The target is a CENP-V/GFA domain-containing protein from Aspergillaceae.

Target sequence: MEHFTEVPYEGSCHCKAVRFSAKLPSPLSQLTVVSCNCSYCHIAGSLLAFVDDIEIHQGINSLKEYRFGSHTIRIFFCGTCGANVYNKSVNPKFRDGQCAINMRLVHDIDLGAVEISKGDGKNLDLPPLEGSPL

Starting minibinder: LRREIRKIARKIAKEIRKYSPNNPNPAKKLEKFLEMVYYYAVENGLSSEEIRREMYNNLVDFLKYKMLLSKSIAKKIAKKLMKELIKLL

This is the structural model for those sequences.
Amino acid sequence: MEHFTEVPYEGSCHCKAVRFSAKLPSPLSQLTVVSCNCSYCHIAGSLLAFVDDIEIHQGINSLKEYRFGSHTIRIFFCGTCGANVYNKSVNPKFRDGQCAINMRLVHDIDLGAVEISKGDGKNLDLPPLEGSPL
Amino acid sequence: LRREIRKIARKIAKEIRKYSPNNPNPAKKLEKFLEMVYYYAVENGLSSEEIRREMYNNLVDFLKYKMLLSKSIAKKIAKKLMKELIKLL
Repeated sequence: MEHFTEVPYEGSCHCKAVRFSAKLPSPLSQLTVVSCNCSYCHIAGSLLAFVDDIEIHQGINSLKEYRFGSHTIRIFFCGTCGANVYNKSVNPKFRDGQCAINMRLVHDIDLGAVEISKGDGKNLDLPPLEGSPL
Repeated sequence: LRREIRKIARKIAKEIRKYSPNNPNPAKKLEKFLEMVYYYAVENGLSSEEIRREMYNNLVDFLKYKMLLSKSIAKKIAKKLMKELIKLL
């Protein structure tokens, strides 16, 4: 039986001001990431992997927060280069408390080996929430 | 046997959709994974607490990383799945 083995993966924004790690399964073929069609993710090109926790090793003060629509998805990006680093939901009706990292920022991986699921945040039937949560 | 595993997967997939509504076709993925876990248990002996713990941990990880569930919800659902699988064994 194939086992899920969690190992730390390292990542950074483009300008390297923000550095982080998170535990994910190895090999990455065991992981499904989300390509969400919401207005933010479409523009930013973010690929989201859900993790238990993110560790910010450097640049926590460089992170800026963005919210739109329902304002219940916290989008964290580097204030210098603009890269989306991670998101966290505080929406009680949608993935409450879940944390997601942007896999495009993770070092030395082959994203072609990862299963990509198309997320439909735009068409979620949620109570009066504006915008497109994950 | 495959019918029973399929029934379990379809039932639990409805619950998975409540917590992960943007996850396409969780029933099919769950059915395939449950079949693998079931045969692993048959081949290695279900009476072993170590095997049951291994089955549970793999169910939790599958639910987290393939079904996109939070750790707490994955644990809750994995417990239900273990009860169903033990009944088949």

Every structure described here is computed, and every statement about binding is inferred from those models rather than measured.

The first variant applies D61I to the starting design. In helix 3 of the binder, D61 rests against the target's F4 and holds its negative charge close to that of the target's E6. Predicted binding is improved, and this variant becomes the template, the best design so far, on which further changes are made. I61 touches the target's F4, T5 and E6, while the binder's N58 gains contact with F4 and hydrogen bonds to the backbone of E2 and F4. The binder's F62 and Y65 lose contact with F4, and its N22 loses a hydrogen bond to the target's R95. Isoleucine probably helps by removing a charge repulsion and offering nonpolar surface to the aromatic ring.

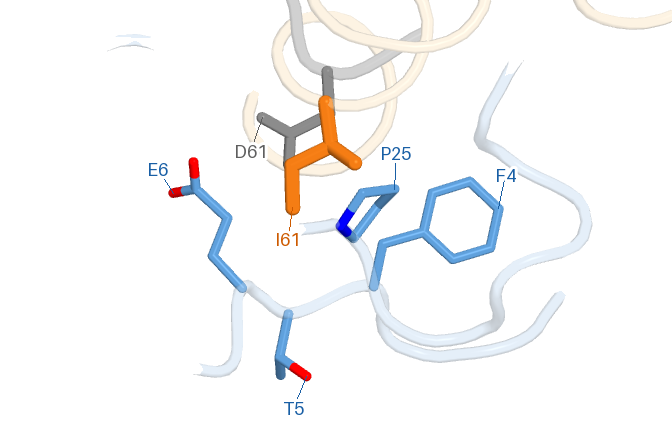
D61I beside the target's F4, T5, E6 and P25, with the old side chain in gray, the new one in orange and target residues in blue. Dashes in these pictures mark polar contacts in a single prediction; the description keeps to bonds found in a majority of the models.

F33M replaces a phenylalanine in helix 2 that also lies against the target's F4. The calculation favors the change, and the template now carries D61I+F33M. Methionine keeps the F4 contact, although the binder's V37 no longer reaches the target's M1. The contacts alone do not explain the gain, but a flexible nonpolar chain may settle around F4 more easily than a rigid ring.

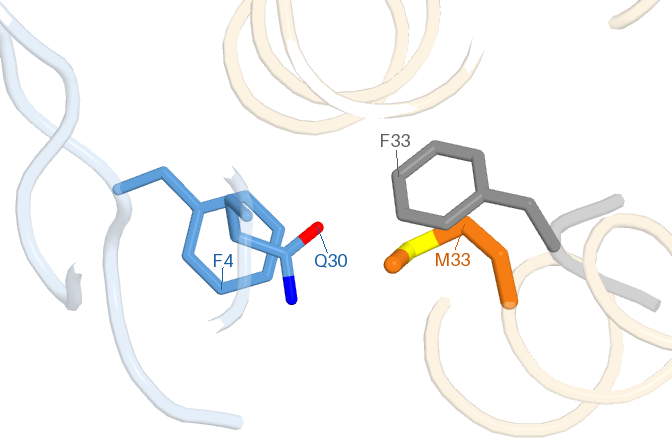
F33M with the target's F4 and Q30.

K66H alters a well-connected residue of helix 3. The lysine forms a salt bridge with the target's E115, hydrogen bonds to the backbone of S29 and lies along Q30, while its own backbone bonds to Q30 and T32. Predicted binding is greatly reduced, and the variant has no reliable placement on the target. Histidine is shorter and mostly uncharged at neutral pH, so it probably cannot maintain the pairing with E115.

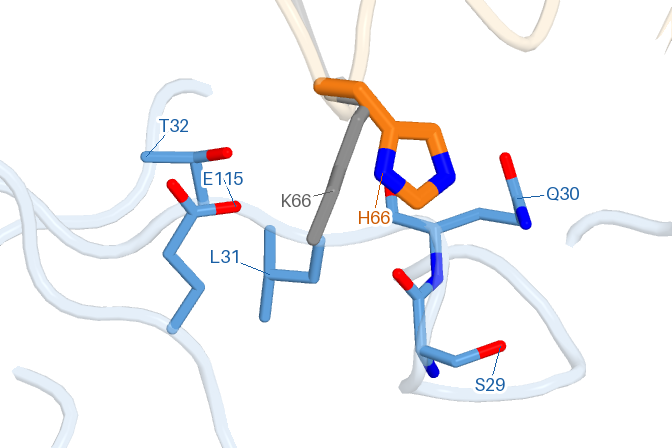
K66H overlaid on the template's pose, with the target's S29, Q30, L31, T32 and E115.

K66R exchanges the same lysine, the partner of the target's E115, for arginine. Predicted binding is essentially unchanged, and the template keeps K66. Arginine preserves the salt bridge and the contacts with the target's Q30 and T32, but gives up the hydrogen bond to S29. Taken with the histidine result, this suggests that a long, positively charged side chain matters more than that particular bond.

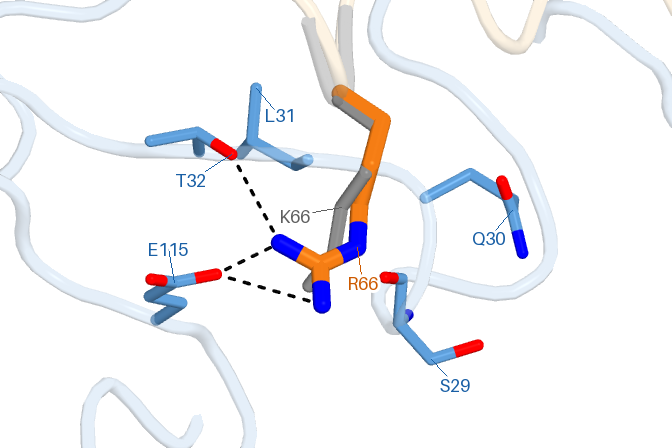
K66R with the target's S29, Q30, L31, T32 and E115.

The binder's R52, in helix 3, has no consistent contact with the target and is changed in R52K. The calculation shows no real preference, so the template stands. Lysine likewise stays clear of the target, and a swap that conserves charge away from the interface presumably disturbs little.

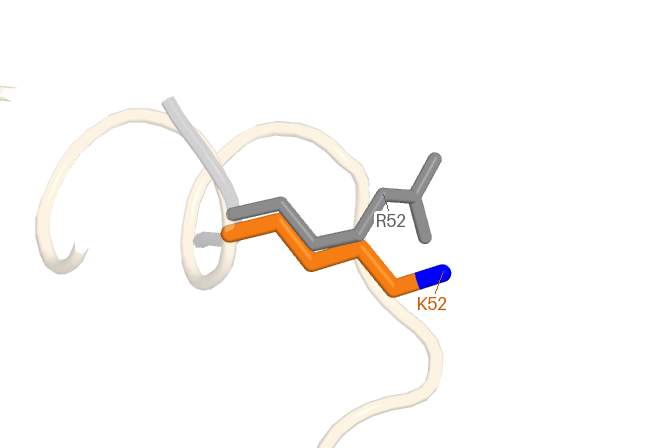
R52K, with no target residue near enough to be drawn.

N22M falls in a binder loop, where the asparagine only grazes the target's S117 through D120. Predicted binding stays about level, and the change is not retained. Methionine reaches the target's F94 and G119, and its backbone hydrogen bonds to S117. These additions bring no evident benefit, perhaps because a flexible loop gives up some freedom in making them.

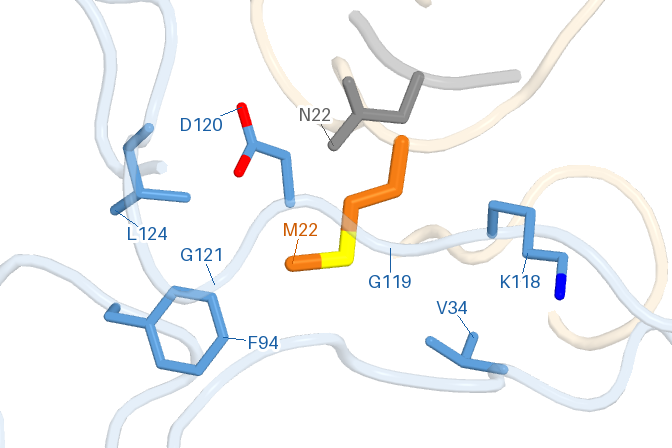
N22M with the target's V34, F94, K118, G119, D120, G121 and L124.

In helix 2, Y40S replaces a tyrosine that lies against the target's M1. This variant is strongly disfavored by the calculation. Serine still touches M1, but the binder's N58 loses both its contact with M1 and its hydrogen bond to the backbone of E2. The binder's E54 trades close packing with the target's H3 for a hydrogen bond to it. The broad tyrosine ring probably helps seat the target's first residues in a way that a small polar group cannot.

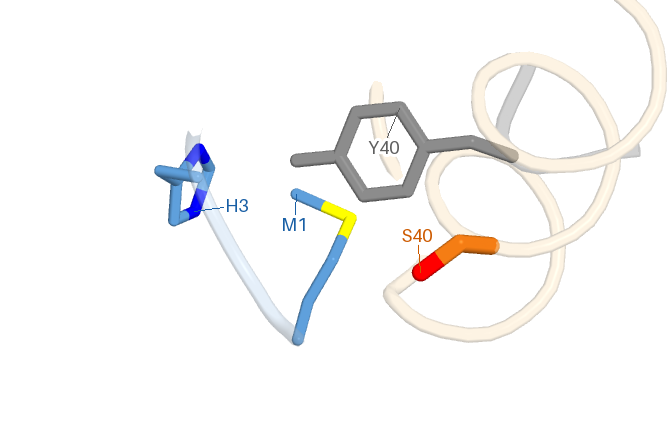
Y40S with the target's M1 and H3.

M33R puts arginine in place of the binder methionine that meets the target's F4. Predicted binding falls sharply. Arginine still touches F4 and adds a hydrogen bond to the target's Q30, but the binder's E54 loses contact with H3, N58 loses its bond to the F4 backbone, and I61 no longer reaches T5. A charged group seems to unsettle the nonpolar surroundings of F4, at a cost the new hydrogen bond does not repay.

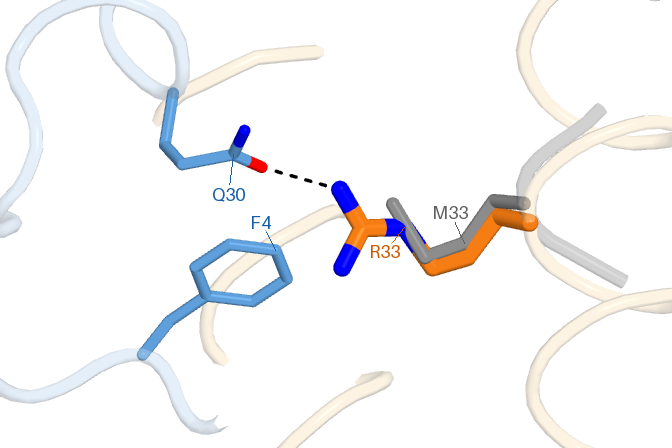
M33R with the target's F4 and Q30.

K80E reverses the charge of a helix 4 residue that makes no lasting contact with the target. Predicted binding is effectively unchanged, and the template keeps its lysine. Glutamate finds no partner on the target either, which suggests that the sign of the charge matters little here.

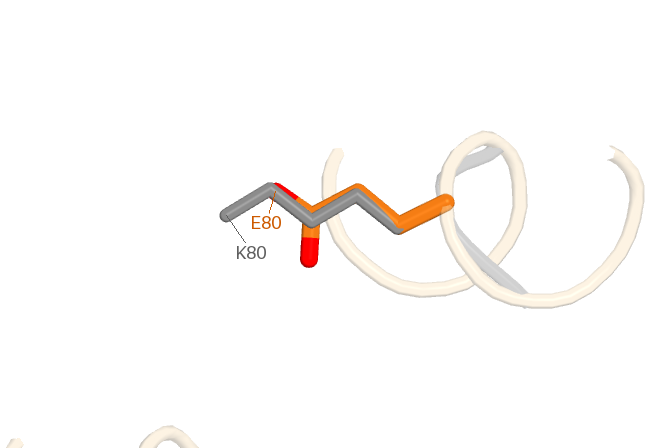
K80E, with no target residue within drawing range.

Y65V concerns a helix 3 tyrosine that hydrogen bonds to the target's E6 and fits against E6, P25 and L31, while pairing backbone to backbone with T32. The calculation disfavors it heavily and yields no dependable bound arrangement. Valine has neither the reach to span these residues nor a hydroxyl for E6, and it is less suited to a helix. Any of these could contribute.

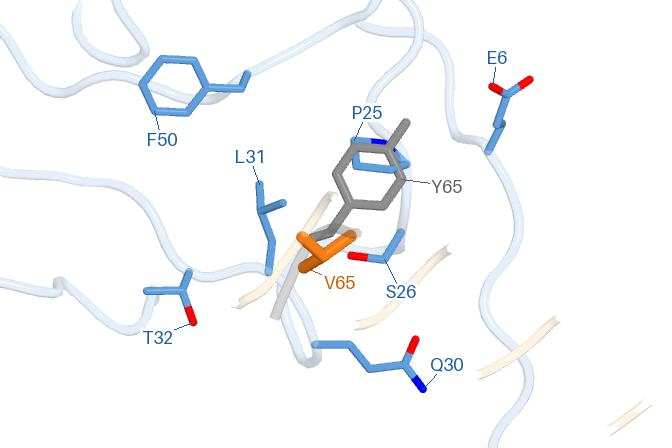
Y65V overlaid on the template's pose, with the target's E6, P25, S26, Q30, L31, T32 and F50.

With M33L, the binder methionine beside the target's F4 becomes leucine. Predicted binding holds about steady, and M33 remains in the template. Leucine maintains the F4 contact. The position thus appears to suit a medium-sized nonaromatic hydrophobe, with phenylalanine less favorable and arginine much less so.

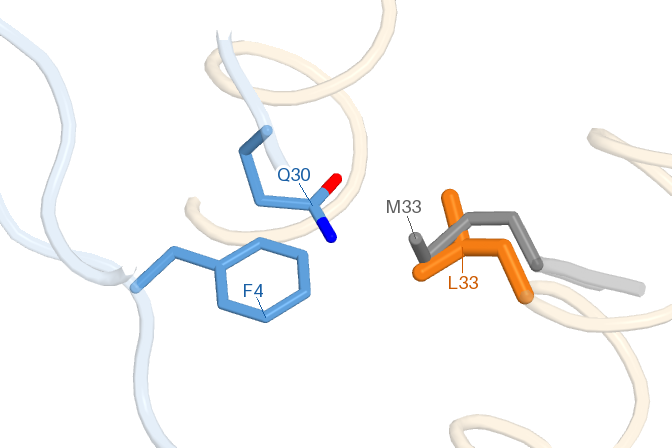
M33L with the target's F4 and Q30.

K87R changes a lysine near the end of helix 4 that has no stable contact with the target. Predicted binding is markedly reduced. Arginine makes no such contact either, so the interface offers no explanation for this result.

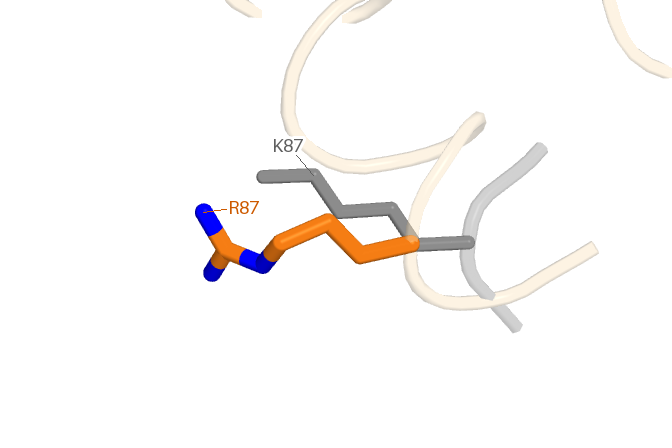
K87R, with the template overlaid on the variant's pose and no target residue close enough to show.

I61K substitutes lysine for the binder isoleucine that, in the current template, touches the target's F4 and T5. The variant is strongly disfavored, and its position on the target becomes uncertain. Although lysine might be expected to pair with the target's nearby E6, the result suggests that the site needs compact nonpolar surface more than an opposite charge.

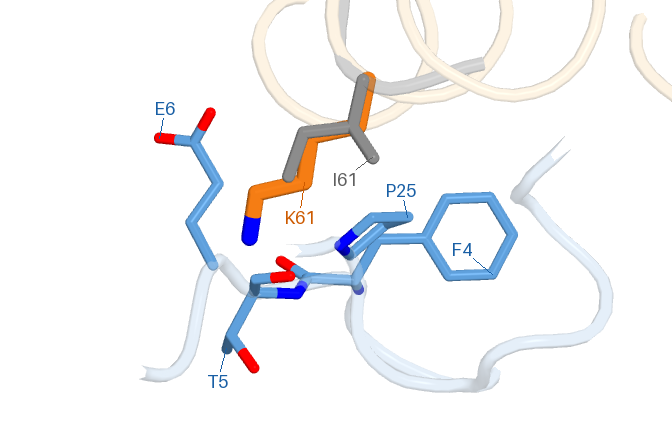
I61K overlaid on the template's pose, with the target's F4, T5, E6 and P25.

In the binder loop after helix 3, L68G removes a side chain that nestles against the target's T32 and V34, from a residue whose backbone hydrogen bonds to R95. Predicted binding is far weaker, with no trustworthy model of the complex. Glycine probably leaves the patch uncovered and may also loosen the loop that presents the backbone to R95.

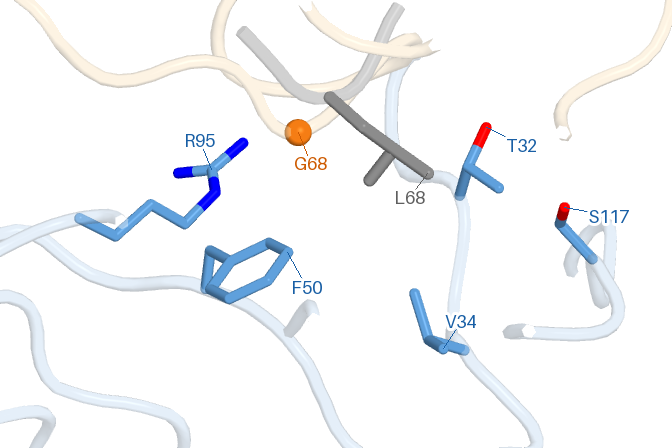
L68G overlaid on the template's pose, with the target's T32, V34, F50, R95 and S117.

I61Y introduces an aromatic ring where the binder's isoleucine meets the target's F4 and T5. A large reduction in predicted binding follows, and the calculation cannot place the variant with confidence. Tyrosine is probably too bulky for this space, so removing the original aspartate's charge is not sufficient in itself.

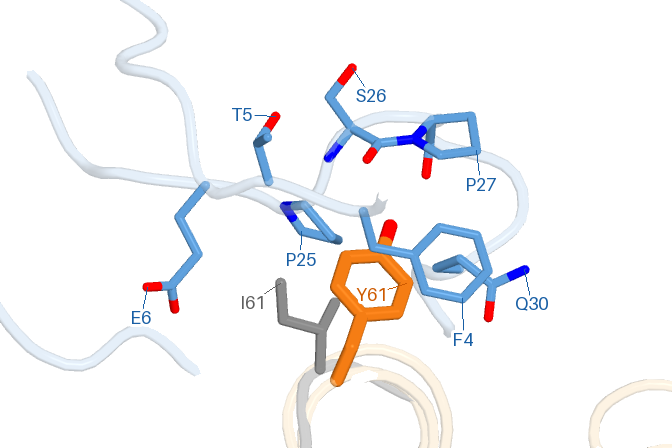
I61Y overlaid on the template's pose, with the target's F4, T5, E6, P25, S26, P27 and Q30.

N57Q lengthens a helix 3 side chain that hydrogen bonds to the backbone of the target's F4. The change is neither favored nor disfavored to any clear degree, and the template is left as it is. Glutamine makes the same bond, suggesting that either amide can serve.

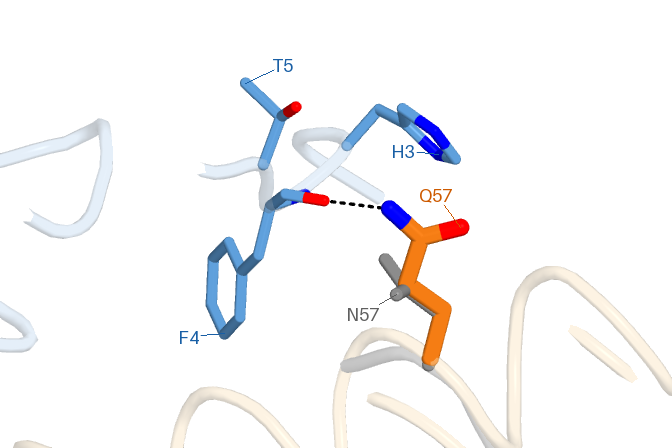
N57Q with the target's H3, F4 and T5.

K71L replaces a helix 4 lysine that only brushes the target's D52. The calculation strongly disfavors this variant. Leucine makes no persistent contact with the target. Losing a positive charge near D52 may contribute, but so faint a contact does not readily account for so large an effect.

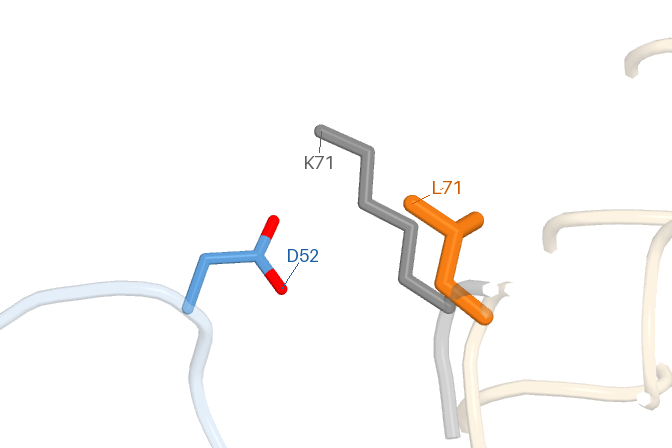
K71L with the target's D52.

I61L exchanges the binder isoleucine against the target's F4 and T5 for its isomer. Predicted binding is reduced, though less severely than with lysine or tyrosine. Leucine touches the target's F4, T5 and E6, and the binder's F62 regains contact with F4. However, the binder's M33 parts from F4, E54 parts from H3, and N58 loses its bond to the E2 backbone. Since size and hydrophobicity are conserved, the position of the branch probably determines how well the neighboring residues fit.

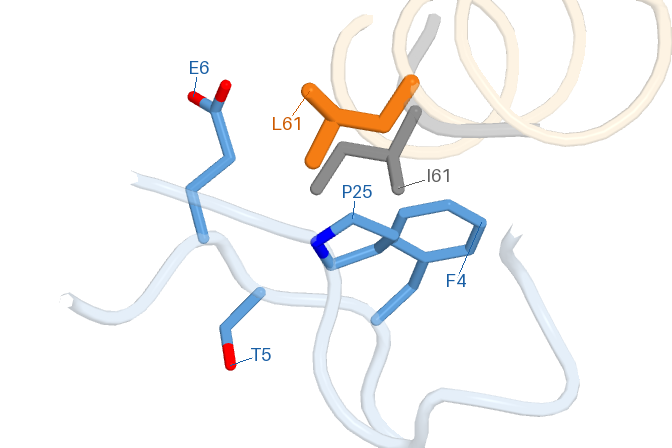
I61L with the target's F4, T5, E6 and P25.

The best design overall is therefore the template carrying D61I+F33M. Its predicted binding is greatly improved over the start, and its interface is modelled with confidence.

Final sequence: LRREIRKIARKIAKEIRKYSPNNPNPAKKLEKMLEMVYYYAVENGLSSEEIRREMYNNLVIFLKYKMLLSKSIAKKIAKKLMKELIKLL

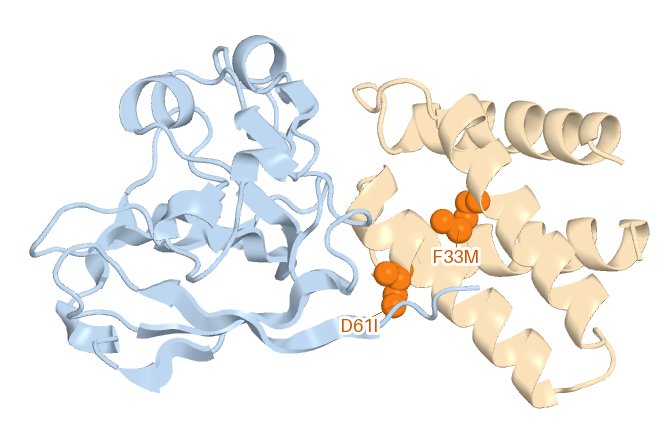
The whole final complex, with the target in pale blue, the binder in pale orange and the side chains that differ from the start as orange spheres.

On this target, the predictions favor a binder that fits closely around the segment from M1 to E6, especially F4. Binder position 61 does best with isoleucine, position 33 with methionine or leucine, and position 40 with tyrosine rather than serine against the target's M1. Amides at binder positions 57 and 58 bond to the backbone of that segment. Further along the binder, the predictions favor tyrosine at 65 against the target's E6, P25 and L31, lysine or arginine at 66 opposite E115, and leucine at 68 over T32 and V34. Salt bridges from the binder's K29 to E115 and from its K64 to E6 and D52 complete the modelled interface, though neither position is varied here.

The calculation disfavors charge at binder positions 33 and 61, a bulky ring at 61, and shorter side chains at 40, 65, 66 and 68. It also favors keeping the binder's K71 and K87, for reasons the contacts leave unclear. Extra contacts do not by themselves improve predicted binding, particularly when they come at the expense of the fit around the target's F4.